Design review of a minibinder against UPF0251 protein DCR97_04250

The target was the bacterial UPF0251 protein DCR97_04250, or possibly one domain of it. Its site combined an exposed strand edge with a largely hydrophobic helical surface bordered by charged residues.

Target sequence: MSRPKKGRCCQVTPHAIYFKPRGIPLVELQEMDLEIDEVEALRLADYEGLYHEEAASRMGVSRATFGRIVGGARRKVAQAIIGGMALRIETRSHNNGEEE

Starting binder, 93 residues: EKKEFKKLILEGEILGAGADDLIFFVAVLLRVYLRVLLKEPLEKRKEFEKTIRDYVKSGPKDEVVVFENKNFELVLEPIEDNTYVLRVYEYKQ

Predicted complex (target, then binder):
Amino acid sequence: MSRPKKGRCCQVTPHAIYFKPRGIPLVELQEMDLEIDEVEALRLADYEGLYHEEAASRMGVSRATFGRIVGGARRKVAQAIIGGMALRIETRSHNNGEEE
Amino acid sequence: EKKEFKKLILEGEILGAGADDLIFFVAVLLRVYLRVLLKEPLEKRKEFEKTIRDYVKSGPKDEVVVFENKNFELVLEPIEDNTYVLRVYEYKQ
């Protein structure tokens, strides 16, 4: 049978996308994981361009907590890019089965 | 001119990605890689969103430039469904 959750009625079903740098032997490729809250922080700060105070409010955390989350997420992205690591990115987007 | 002299500085594959995922990754890459790490002054324009949505919707077969300014060019190339090569080039003098 399918999964027990109602996947669509609530919020989102987590998905993951993968960025894999080229030119690195598979046995040497390490992986960096961005968790859902890290992805959301990046979206608010770096895609939406919100200042941290507003972004923190949207996530329901303090400004200091938001800064720690987005700072950690940015470091992970930078380490993966410079160090030639794969990024596993958990997202909330799903095809939505929407409704329109 | 300067576009004939460019250096590939990042190349990778993005797997499992729909249009929204590509847009997210490009936005993060512009901010973290180009703006912060490479110190490129970037405007807060999001023209790449429409470019990427139209590109994915078209059933792409060829590469597309999703972002370009005087110093850098970001290109997507489709490999298979939901899998793209992303390349970042830096223009040389």

The binder's first strand paired with the target backbone from Tyr18 to Arg22, while its first helix lay across target Phe19, Leu42, Tyr47 and Val77. All structures were computed, and every effect on binding was judged from a prediction of the interface, not measured.

The first design made the changes G16N and L38V, which raised predicted affinity. Binder Gly16, in a loop, had only grazed target Ile17, whereas Asn16 hydrogen-bonded to the backbone of target Ala16. Position 38, in the second helix, made no steady contact either way, so the new bond was the likelier cause. Both changes were kept in the working design.

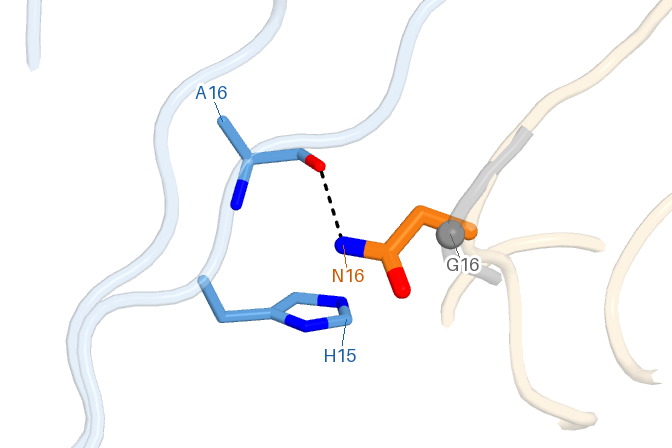
G16N beside target His15 and Ala16, with the old side chain gray, the new one orange and target residues blue. Each close-up shows one of several predicted models, with close polar atoms joined by dashes; some don't hold up in repeat predictions, and the text doesn't count them.

With the working design as the baseline, E11Q and F25M lowered predicted affinity. On the binder's strand, Gln11 made a backbone hydrogen bond to target Arg22 but gave up the salt bridge. In its first helix, Met25 still met target Phe19 and Ile89. Either the lost charge or methionine's flexibility could have been responsible.

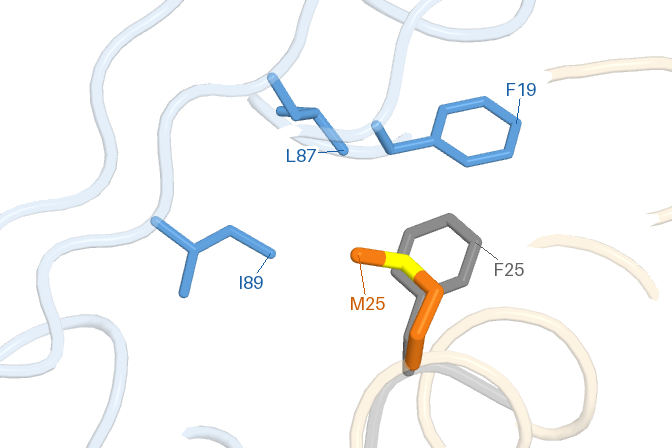
F25M with target Phe19, Leu87 and Ile89.

The G12W and F25L variant was a stronger predicted binder than the working design. Where the strand's glycine had offered almost no surface, binder Trp12 spread over target Phe19, Lys20, Pro21, Ile81 and Gly84. Binder Leu25 retained the phenylalanine's partners and added target Ile17. Burying the broad indole ring probably helped, though its effect was not isolated. Both changes were carried forward.

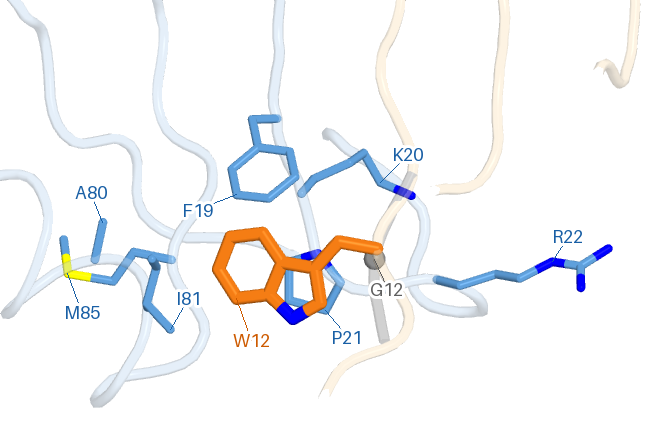
G12W among target Phe19, Lys20, Pro21 and Ile81.

W12V with V85T reduced expected affinity. Binder Val12 reached only target Phe19 and Lys20, and Thr85, on the binder's fourth strand, largely let go of target Arg22. The loss fitted a need for bulk at position 12, although the threonine may have contributed.

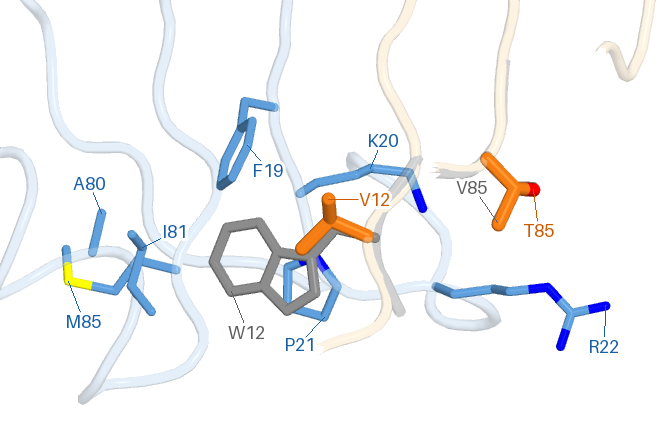
W12V and V85T near target Phe19, Pro21, Arg22 and Ile81.

Against the working design, L15I and L29T lowered predicted affinity sharply. Binder Ile15 preserved the strand pairing with target Tyr18, while Thr29, in the first helix, nearly lost contact with target Phe19. Poorer hydrophobic cover was one possible cause, and branching next to the backbone at position 15 another.

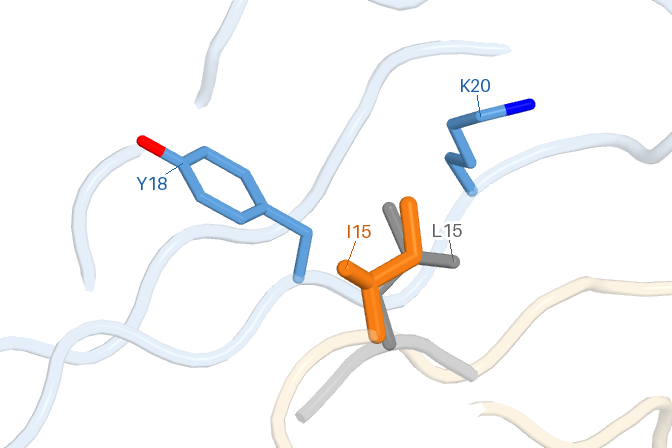
L15I beside target Tyr18 and Lys20.

The I23K and L29T variant was predicted to bind far more weakly. In the binder's first helix, Ile23 had rested against target Tyr47, which Lys23 scarcely reached, and Thr29 had no steady partner. Two hydrophobic contacts gave way to polar side chains at once, so the cost could not be divided.

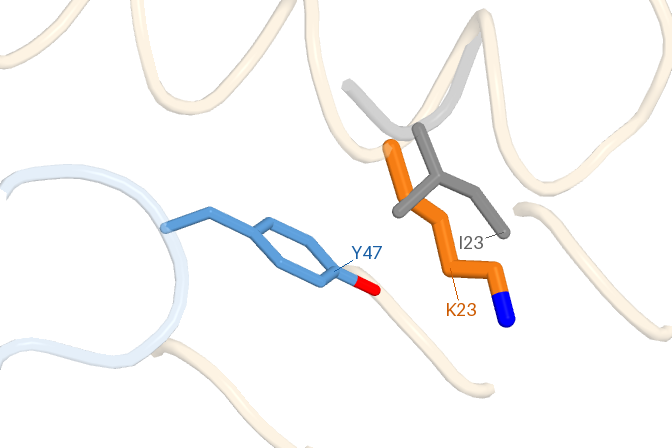
I23K beside target Tyr47.

E11D with P41I raised modelled affinity. The shorter binder Asp11 preserved both the backbone hydrogen bond and the salt bridge to target Arg22. In the second helix, Ile41 replaced a proline with no steady contact and only brushed target Asp46. These contacts did not explain the gain. Both changes joined the working design.

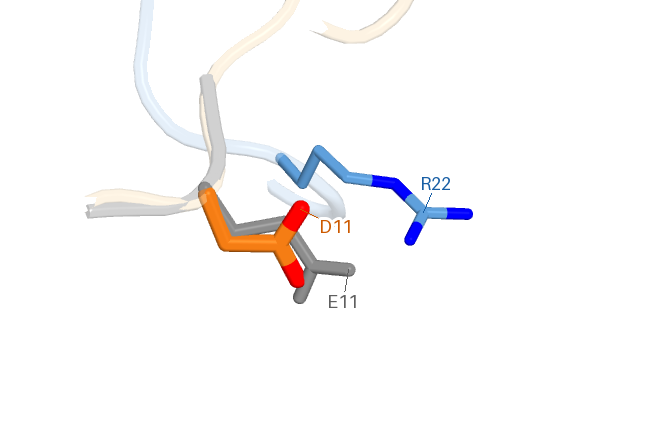
E11D beside target Arg22.

From that new baseline, I14Q and L42I lowered predicted affinity. Binder Gln14 stayed on target Phe19 and added Ile17, but placed a polar amide against these hydrophobic side chains. In the second helix, Ile42 pulled away from target Glu48 and Gly49. Either could have accounted for the decline.

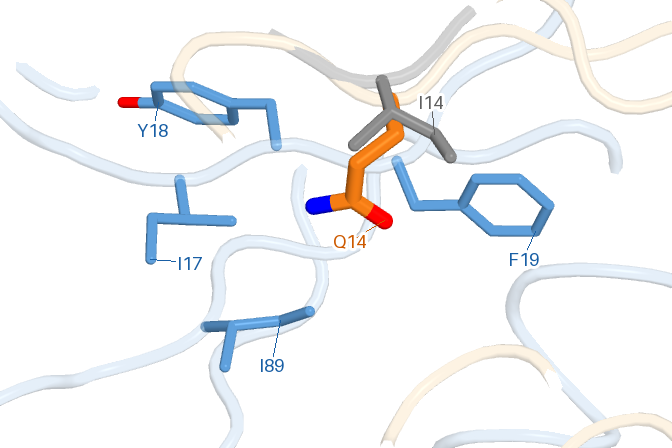
I14Q with target Ile17, Tyr18, Phe19 and Ile89.

The N16A and D21V variant was a far weaker predicted binder and could not be placed reliably on the target. Binder Asn16 had bonded to the backbone of target Ala16, and Asp21, early in the first helix, had touched target Ile17. Removing these polar groups may have unsettled the turn from strand to helix.

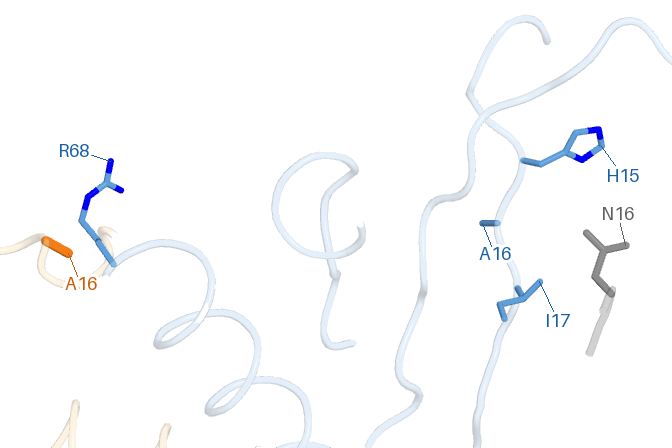
N16A laid onto the earlier design's pose, near target His15, Ala16, Ile17 and Arg68.

I14F with A27I cut expected affinity steeply. Binder Phe14 still met target Phe19, and Ile27, in the first helix, still met target Tyr47. Both were larger than the residues they replaced, and binder Leu10 lost target Phe19 while binder Val32 lost target Arg74, suggesting that crowding had shifted the fit.

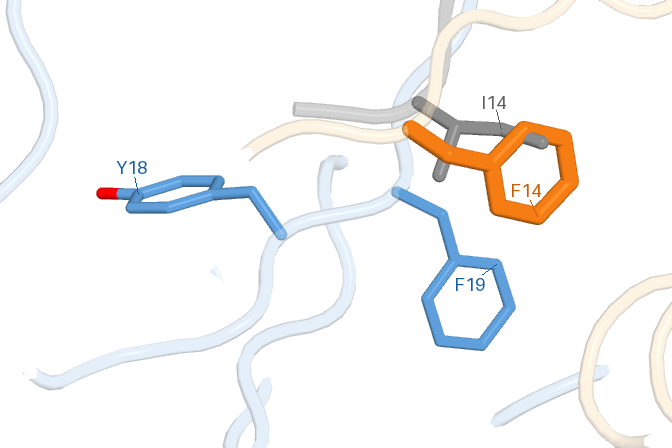
I14F beside target Tyr18 and Phe19.

Relative to the working design, D11N and Y33F left predicted affinity about the same, and they were not adopted. Binder Asn11 lost its salt bridge and backbone bond to target Arg22, but binder Glu13 formed a bridge to that arginine, perhaps compensating. In the first helix, Phe33 met target Ile81 without needing tyrosine's hydroxyl.

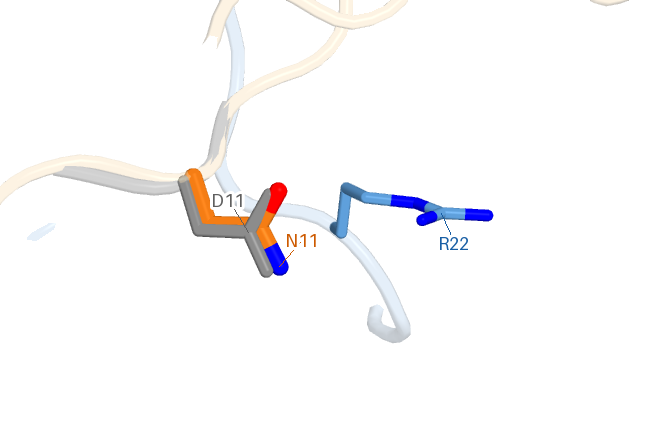
D11N beside target Arg22.

The L15I and N16G variant was modelled as a much weaker binder. Returning binder position 16 to glycine removed the bond to target Ala16 and probably loosened the loop. Binder Ile15 kept its contacts with target Tyr18 and Lys20, yet had now appeared in two large losses, making it suspect.

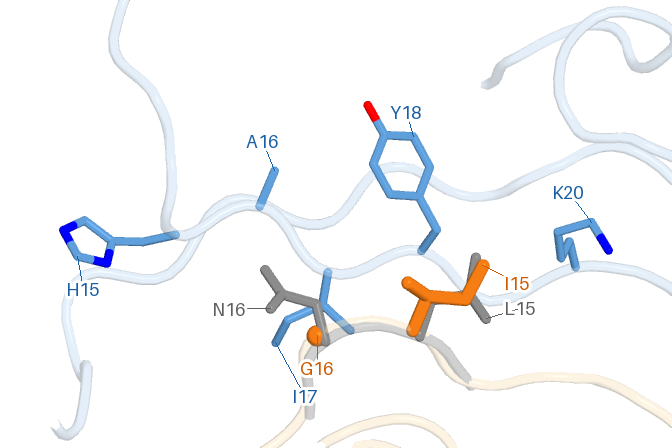
L15I and N16G along target His15, Ala16, Ile17, Tyr18 and Lys20.

W12F with L29T kept predicted affinity roughly unchanged, and the working design stood. Binder Phe12 covered all of tryptophan's partners except target Gly84, suggesting that a smaller aromatic ring could serve. Binder Thr29 again only skimmed target Phe19. Its tolerance here pointed toward L15I and I23K in the earlier losses, although the surrounding sequence differed.

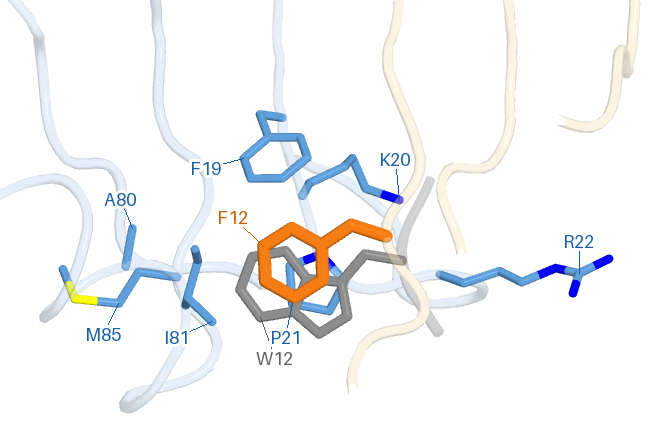
W12F among target Phe19, Lys20, Pro21 and Ile81.

With the working design as the baseline, D21Y and R31Y greatly lowered predicted affinity. No dependable bound arrangement emerged. Arg31, in the binder's first helix, had formed a salt bridge with target Asp46 that tyrosine could not replace, and binder Tyr21 may have been too bulky beside target Ile17.

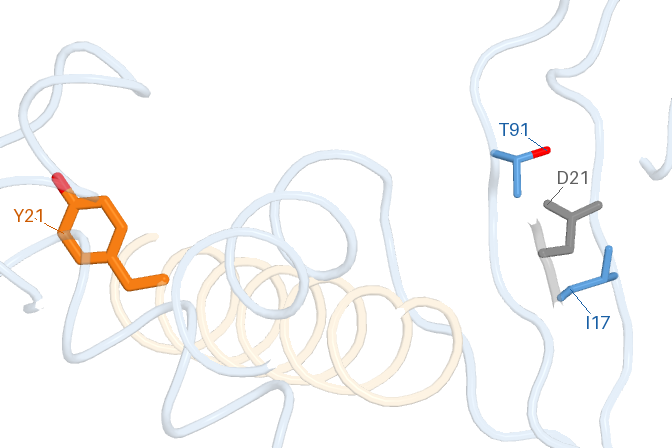
D21Y laid onto the earlier design's pose, near target Ile17 and Thr91.

The L29Y and R45Y variant was a far weaker predicted binder. Binder Tyr29 reached target Ile81 as well as Phe19. In the second helix, however, Tyr45 lost arginine's hydrogen bond to the backbone of target Tyr47, and binder Glu49 lost its own bond to that residue. These polar losses plausibly outweighed any added packing.

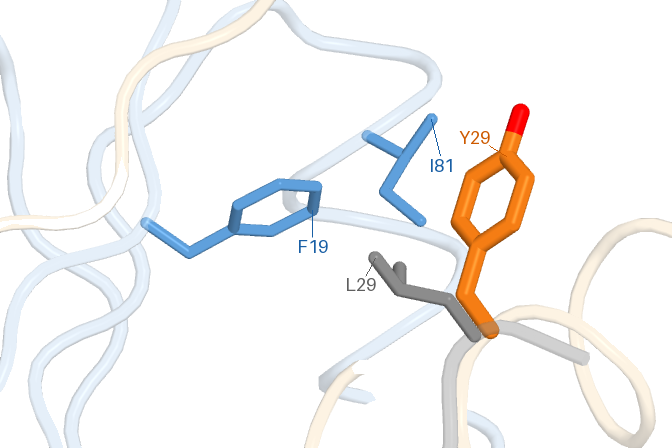
L29Y with target Phe19 and Ile81.

A17E with A27E sharply reduced computed affinity and left the binder's placement uncertain. Binder Ala17, in the loop, had barely met target Ile17, while Ala27 had sat against target Tyr47. Glutamate at position 27 would bring bulk and negative charge near target Asp46, a likely mismatch.

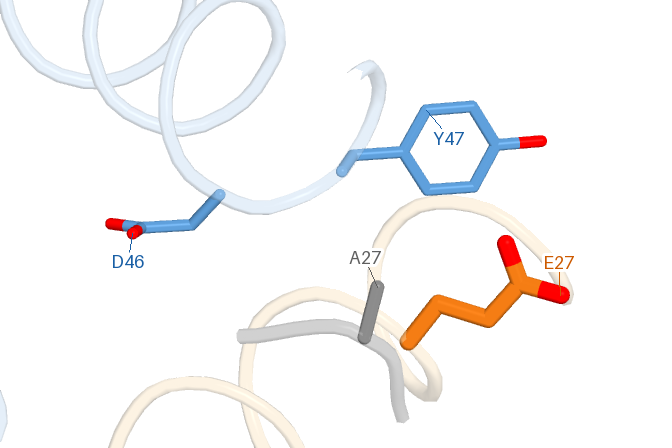
A27E near target Asp46 and Tyr47.

Compared with the working design, I14W and V28I lowered predicted affinity by a wide margin. Binder Trp14 remained on target Phe19, and Ile28, in the first helix, on target Leu42 and Val77. Binder Leu25 lost its contact with that phenylalanine, again suggesting little room for larger side chains.

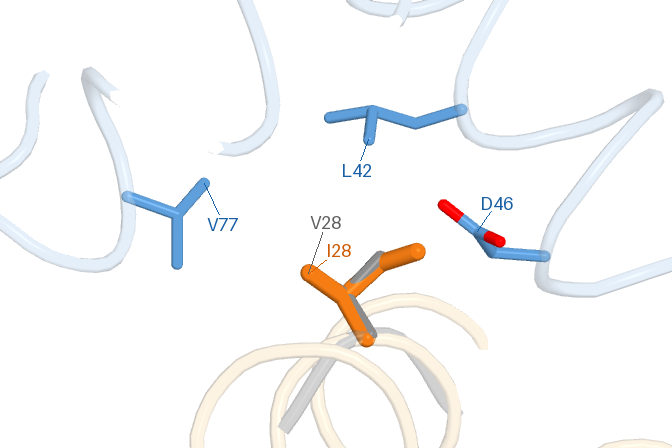
V28I with target Leu42, Asp46 and Val77.

The L25M and R31D variant was expected to bind far more weakly. Binder Met25 kept target Phe19 and added Ile89, but binder Asp31 put a negative charge beside target Asp46, where there had been a salt bridge. Repulsion was the likeliest explanation, though methionine had also featured in an earlier loss.

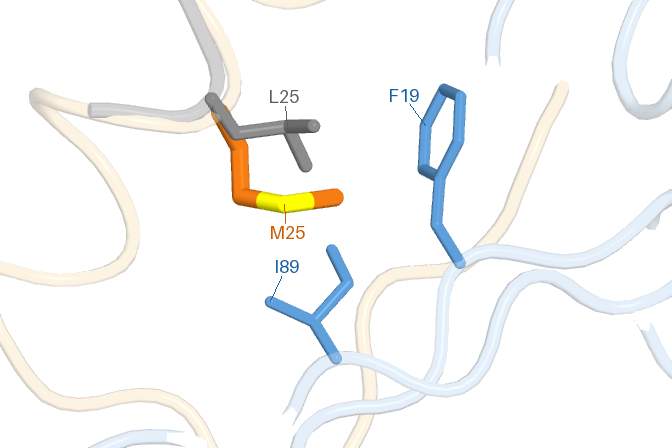
L25M with target Phe19 and Ile89.

A17L with F24G caused a large drop in predicted affinity, with no trustworthy bound pose. Phe24, in the binder's first helix, had nestled against target Val39, Leu42 and Arg43. Glycine removed that ring and tends to destabilize helices, which probably mattered more than the change in the loop.

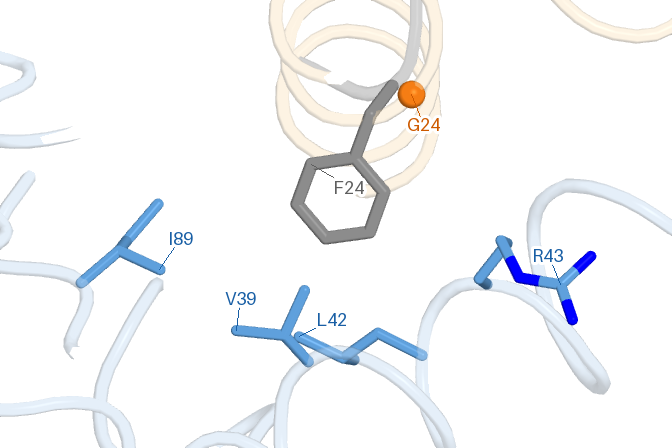
F24G with target Val39, Leu42, Arg43 and Ile89.

The best design overall was the seventh, carrying E11D, G12W, G16N, F25L, L38V and P41I. It was predicted to bind far better than the starting binder, with a confidently modelled interface.

Final sequence: EKKEFKKLILDWEILNAGADDLIFLVAVLLRVYLRVLVKEILEKRKEFEKTIRDYVKSGPKDEVVVFENKNFELVLEPIEDNTYVLRVYEYKQ

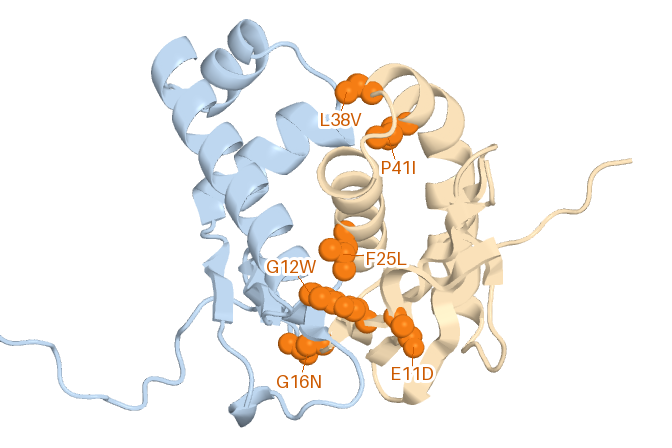
The final complex, with the target pale blue, the binder pale orange and side chains that differ from the start as orange spheres.

The predictions favored a binder strand paired with target Tyr18, Lys20 and Arg22. Along that stretch of the binder, they favored an aromatic ring at 12, isoleucine at 14, leucine at 15, a hydrogen-bonding asparagine at 16 and an acid at 11 or 13 to meet the arginine. In the first helix, the preferred arrangement kept Asp21, a hydrophobic face of Ile23, Phe24 and Leu25, compact Ala27 and Val28, and Arg31 opposite target Asp46. Binder Arg45 and Glu49 supplied hydrogen bonds to target Tyr47.

Because changes came in pairs, each single-position preference remained an inference. On that footing, the predictions favored avoiding small residues at binder positions 12 and 24, extra bulk at 14, 27 and 28, isoleucine at 15, lysine at 23, and acidic side chains facing target Asp46.